# Shaping a minibinder against a viral tail protein

The target is a tail protein from a viral metagenome, possibly a single domain of it.

Target sequence: MMIKGLGLSETKDYISEYDKGVEKTTWKIGVLDSDIFDLVGGNVLNRLSAMTEVVRFGLKGFANFKDNSGNEITFHTTNRIIGAVTYKIVADSIMKVIPPEIKYELANEIIKLSQLSEQEIKN

Starting minibinder: MRPGETEEEYRARQARMARLIEAYRILQGEHIARKARRGEPVPFDLSEESIVGDLRADLRAEGLENITDEELRRRARAVRRRIREELRRR

Here is the predicted structure of the unmutated complex.
């Protein structure tokens, strides 16, 4: 049976296993293109930096994410140019408010999706 | 320890973070192994001590310094096993 990943423009809704809220935060994650995946996967910096970059490129949105005062946080991107390509990446102001364990969770899910999109799994 | 967090909640969060870091190293290592299988040049050291060092640095950066040497080596061996499996794949 062949398992297929997401295309570069597709997203997947993800809810943290540990989210106990009534209105759960929905994270929209996508895949990294192969050039970015090689960059973050092959350039092992400290762990936080590498996982942060995975989220910065792979998180595409969220819903029901609130700050400590209960105010809705609105998803924002900025542009980053690498070579000839312009990427929309998560803004620093957003990255700073995501709990570290959620970043680790999201990063691993983004990597899993990206690996499936890059190759077929043969039985 | 976070404000209002119990000892059990703290230990559970620390264990969760350690599992997520191990999973990251496995996924990263498998990606690098696939590149090596394709003949691409990769700067990769599969020794247990190199992987132990990487995991120790990761865990230390997150305040997970209480993990025993035995547990650290066990996790490093799991990471190494998964990478070696990927290297042997055809």

Every structure and every effect on binding here is a computed estimate, not a measurement.

## The first helix and the opening loop

Does E30->Q, in the binder's first helix, improve predicted complementarity with the target?

Result: No, modelled binding worsens greatly. E30 only grazes the target's Q115, yet with glutamine the complex can no longer be placed reliably. The lost negative charge may matter, but so faint a contact does not explain the drop.

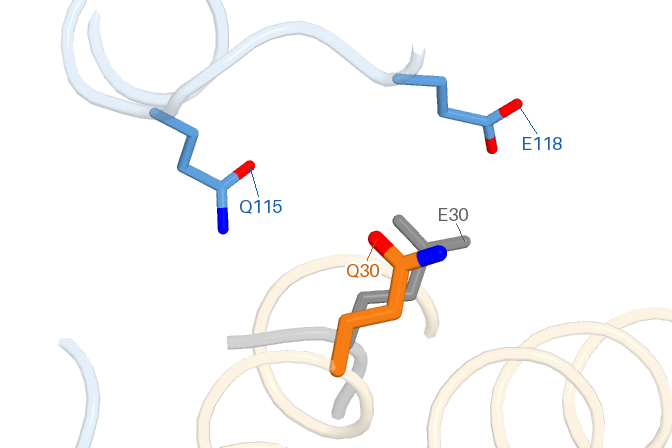
E30->Q near the target's Q115 and E118, with the old side chain gray, the new one orange and target residues blue. Each close-up shows one of several predicted models, with close polar atoms joined by dashes; the text goes by what most predictions agree on, which may be fewer bonds.

Does Y24->F, in the same helix, undermine what the running best already does well?

Result: No, it is predicted to build on it. Y24 rests against the target's A50, M51 and I111. Phenylalanine keeps A50 and M51, trades I111 for V54 and A107, and adds a backbone hydrogen bond with N108. This largely nonpolar patch probably prefers a ring without a hydroxyl. F24 is carried forward.

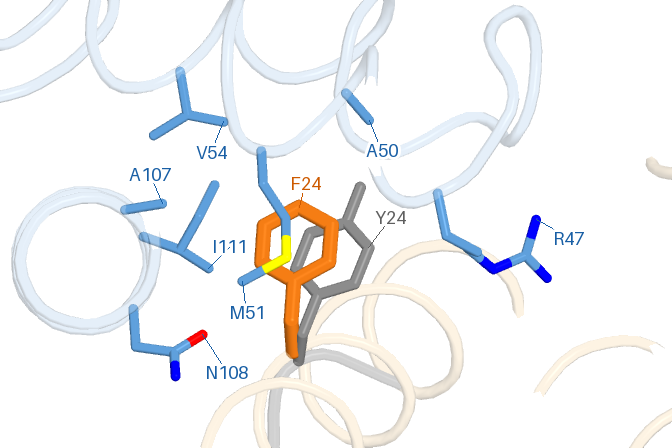
Y24->F among the target's A50, M51, V54, A107, N108 and I111.

Would R2->Y, in the binder's opening loop, hurt how it sticks to the target?

Result: Yes, it is predicted to hurt badly. R2 forms a salt bridge with the target's E101, whereas tyrosine merely brushes P100 and E101. A neutral ring apparently cannot stand in for that charge pair.

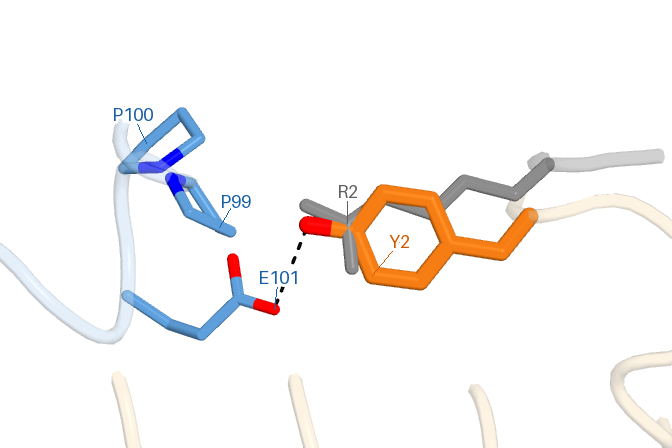
R2->Y beside the target's P99, P100 and E101.

Does A23->D, back in the first helix, hurt the design's binding?

Result: Yes, predicted binding falls. Both residues only skim the target's N108, and the binder's I32 loses its contact with the target's G42. Aspartate gains no partner and suits a helix less well than alanine, which may account for the cost.

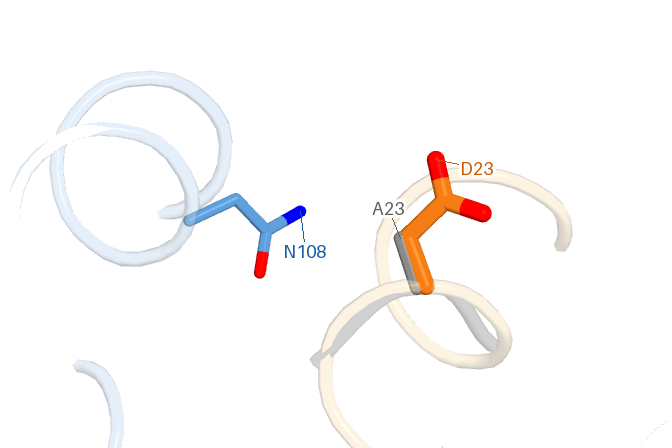
A23->D next to the target's N108.

In your opinion, does R25->H, in the first helix, push affinity up or down?

Result: Up, by the prediction. R25 lies against the target's R47, putting positive charges close together. Histidine, usually neutral, keeps the contact and probably relieves the repulsion. The binder's E62 also gains contact with the target's L48. H25 joins F24 in the running best.

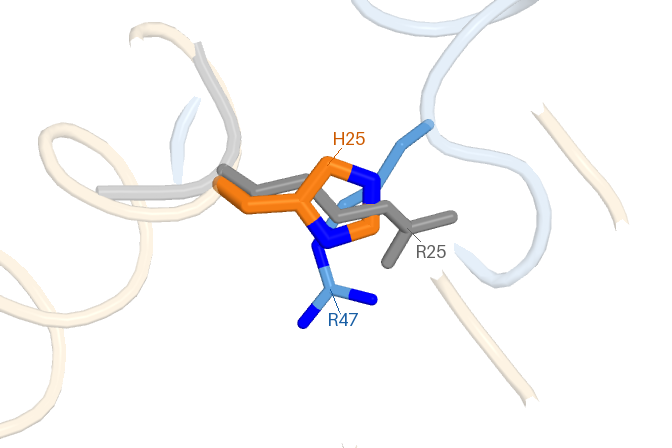
R25->H beside the target's R47.

## Around the target's Y18 and Y104

Does R16->E, in the first helix, give a better modelled fit to the target?

Result: No, binding is expected to worsen. R16 leans on the target's Y18, and glutamate keeps that contact and even adds a hydrogen bond. However, it brings negative charge near the target's E101 and E105, which may outweigh the new bond.

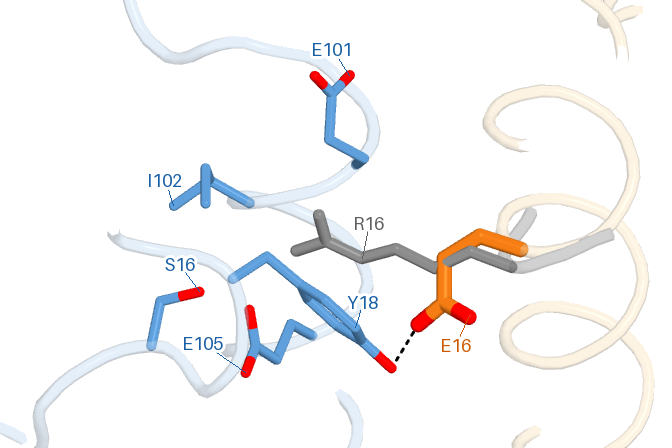
R16->E near the target's Y18, E101 and E105.

Does L20->R, one helical turn along, undermine the running best?

Result: Yes, severely, according to the prediction. L20 nestles against the target's E101, Y104 and E105, with a backbone hydrogen bond to N108. With arginine, no dependable arrangement of the complex emerges. The acidic neighbours might seem inviting, but the side chain may be too long for the space.

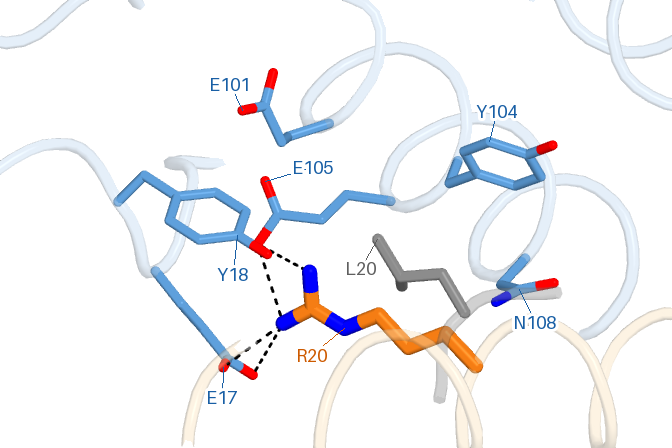
L20->R among the target's E101, Y104, E105 and N108.

Would E62->D, in the binder's second helix, weaken its hold on the target?

Result: Yes, a large loss is predicted. E62 touches the target's L48 and Y104 and hydrogen bonds to Y104. Aspartate keeps its links to Y104 but loses L48. In the first helix, the binder's L20 loses the target's E101 while F24 gains contacts. The shorter reach may matter, though these mixed changes hardly explain the size of the loss.

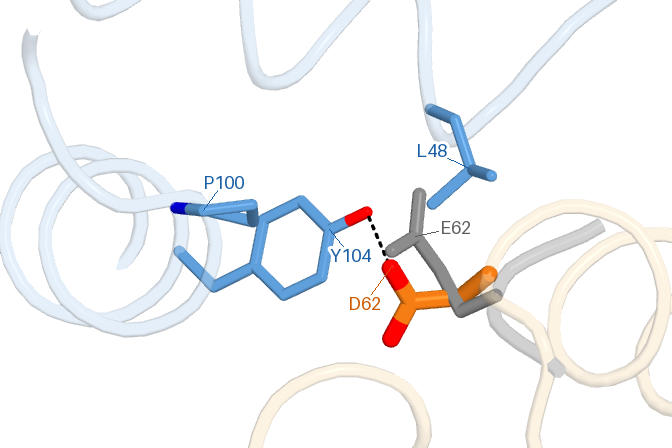
E62->D near the target's L48 and Y104.

Does L20->Q, in the first helix, hurt binding?

Result: No, it is predicted to help. Glutamine gives up leucine's contact with the target's E101 but keeps Y104, E105 and the backbone bond with N108, and adds a further hydrogen bond to N108. Contacts elsewhere are both gained and lost. A polar side chain of moderate size seems to suit these surroundings. Q20 is kept alongside F24 and H25.

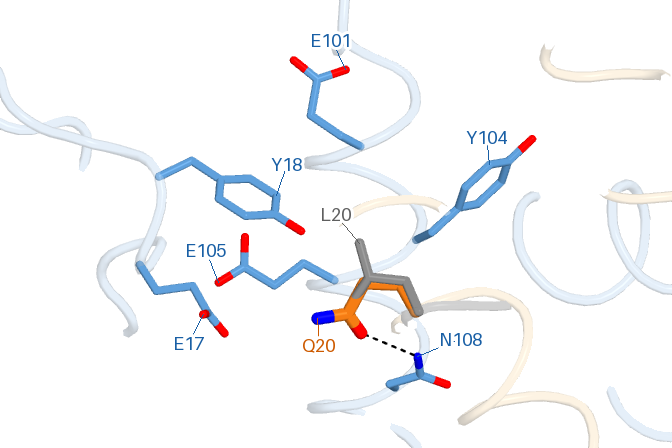
L20->Q among the target's E101, Y104, E105 and N108.

## Along the first helix and the loop beyond

Which way would you expect R34->K, late in the first helix, to move affinity?

Result: Neither way, the prediction suggests. R34 has only a glancing contact with the target's Q115, and lysine has no lasting one. The charge is preserved and there seems little to lose. The running best retains R34.

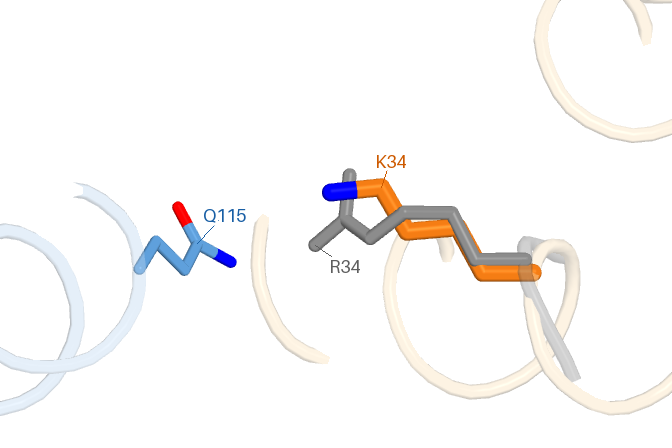
R34->K near the target's Q115.

Does Q20->N improve the binder's predicted complementarity with the target?

Result: No, modelled binding is about the same. Asparagine keeps the target's Y104 and E105 and the backbone bond with N108, but drops glutamine's additional hydrogen bond. That bond is therefore unlikely to be the whole reason glutamine beats leucine, and modest size with polarity may count for more. Q20 stays.

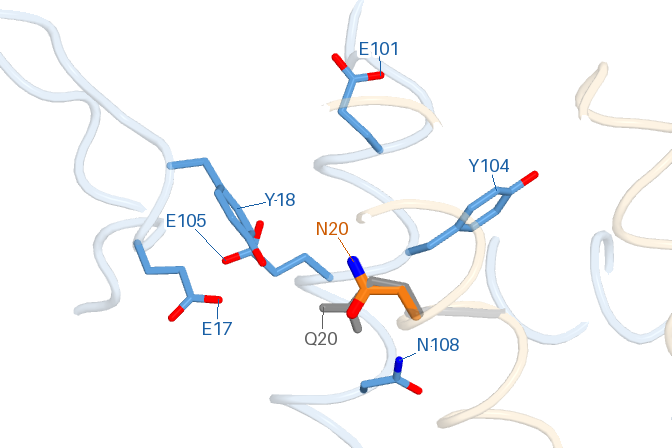
Q20->N among the target's Y104, E105 and N108.

Does Q28->N, in the first helix, undercut what the running best does well?

Result: Yes, the predicted damage is large. Q28 hydrogen bonds to the backbone of the target's G41 and N43, bonds to R47 as well, and sits against G42 and R47. Asparagine scarcely reaches any of them. The shortening that position 20 tolerates seems here to pull the amide out of bonding range.

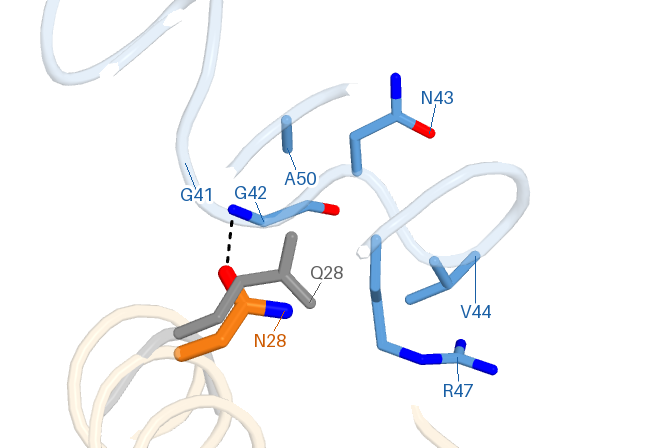
Q28->N facing the target's G41, G42, N43 and R47.

Would F44->S, in the loop after the first helix, hurt how the binder sticks?

Result: Yes, it is expected to hurt greatly. F44 rests on the target's V44, while serine makes no consistent contact. The binder's Q28 and K35 also lose contacts, although F24 and L27 gain some. The ring probably supplies a nonpolar surface that helps seat this end of the interface.

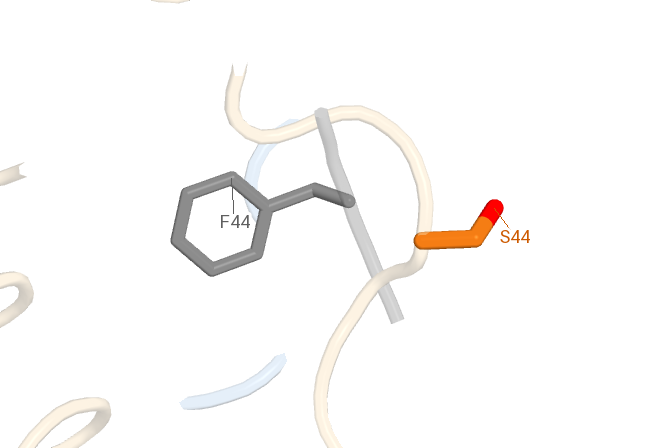
F44->S, with the old binder laid onto the new pose and no target residue close enough to draw.

Does H31->Q, in the first helix, harm binding?

Result: Yes, modelled binding falls steeply. H31 lies against the target's F37 and hydrogen bonds to D38. Glutamine touches F37 and G41 but loses the bond, and the binder's K35 also parts from D38. Histidine likely suits the site by offering both a flat ring and a hydrogen bond donor.

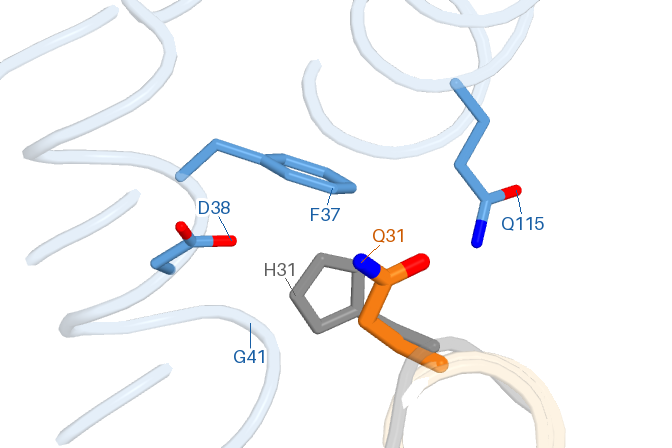
H31->Q near the target's F37, D38 and G41.

Do you think F24->Y, which restores the starting residue, sends affinity up or down?

Result: Down, in the prediction. In the running best, F24 contacts the target's R47, A50, M51 and I111. Tyrosine loses I111, and the binder's P43 and F44 lose the target's V44. Phenylalanine thus wins in both settings, again suggesting that the hydroxyl is unwelcome.

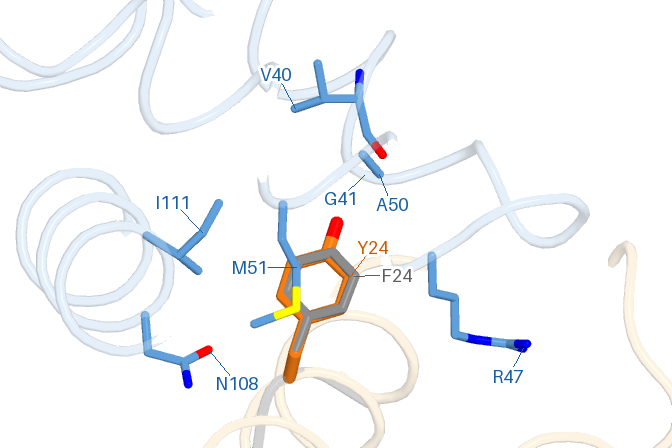
F24->Y among the target's R47, A50, M51 and I111.

## The second helix and the target's L48

Does D58->I, in the second helix, improve the computed fit to the target?

Result: No, predicted binding is far worse. D58 sits against the target's L48, so a nonpolar replacement looks reasonable, yet isoleucine leaves the binder's placement uncertain. Losing a small, negative side chain near the target's R47 may be the cause.

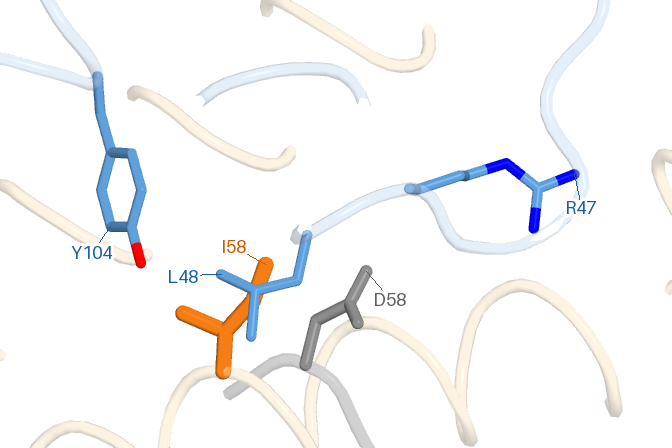
D58->I near the target's R47, L48 and Y104.

Does D58->Y undermine the running best?

Result: Yes, and the predicted loss is large. Tyrosine keeps aspartate's contact with the target's L48, adds M51 and Y104, and hydrogen bonds to the backbone of R47, L48 and A50. But the binder shifts, gaining some contacts while its R16, I21 and F24 lose others. Like isoleucine, tyrosine adds bulk and removes charge, and either change could be responsible.

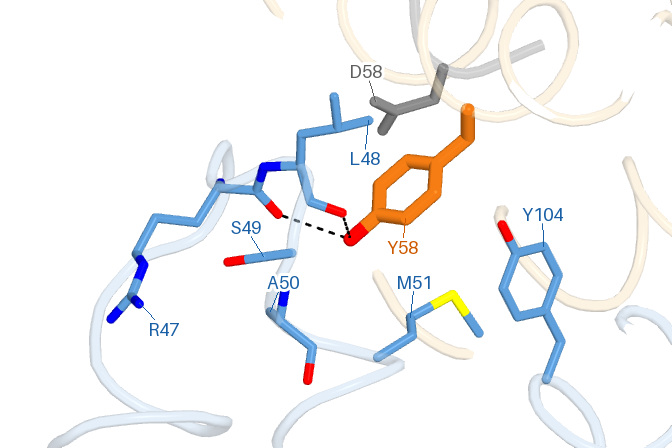
D58->Y among the target's R47, L48, A50, M51 and Y104.

## What the target wants

The best design carries Y24->F, R25->H and L20->Q. It is predicted to bind far better than the starting design, and its interface is modelled with confidence.

Final sequence: MRPGETEEEYRARQARMARQIEAFHILQGEHIARKARRGEPVPFDLSEESIVGDLRADLRAEGLENITDEELRRRARAVRRRIREELRRR

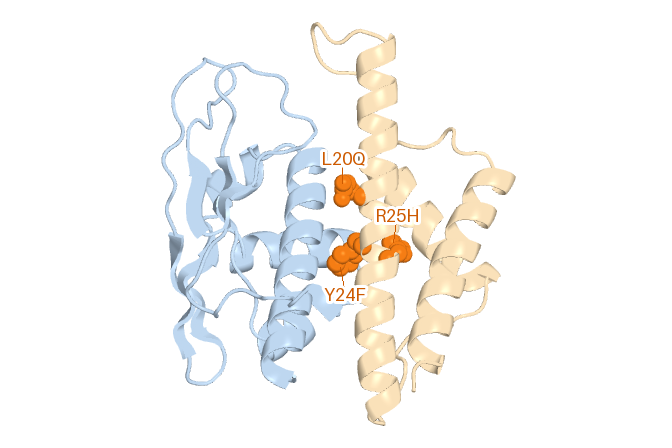
The final complex, with the target pale blue, the binder pale orange and the side chains that differ from the start as orange spheres.

The predictions favor a binder whose first helix carries most of the interface. They prefer phenylalanine at 24 against the target's A50, M51 and I111, a modest amide at 20 near N108, and histidine over arginine at 25 beside R47. Binder position 28 seems to need glutamine's reach to the target's G41, N43 and R47, and position 31 histidine's pairing with F37 and D38.

Around that core, they favor the binder's R2 and R16 near the target's acidic E101 region, F44 against V44, and D58 and E62 facing L48 and Y104. The binder's A23 and E30 are best retained despite their faint contacts, while position 34 accepts arginine or lysine.

The predictions discourage placing like charges together, shortening Q28 or E62, putting arginine at 20, and adding neutral bulk at 58. As E16 and Y58 illustrate, a new hydrogen bond need not improve predicted binding when charge or overall fit suffers.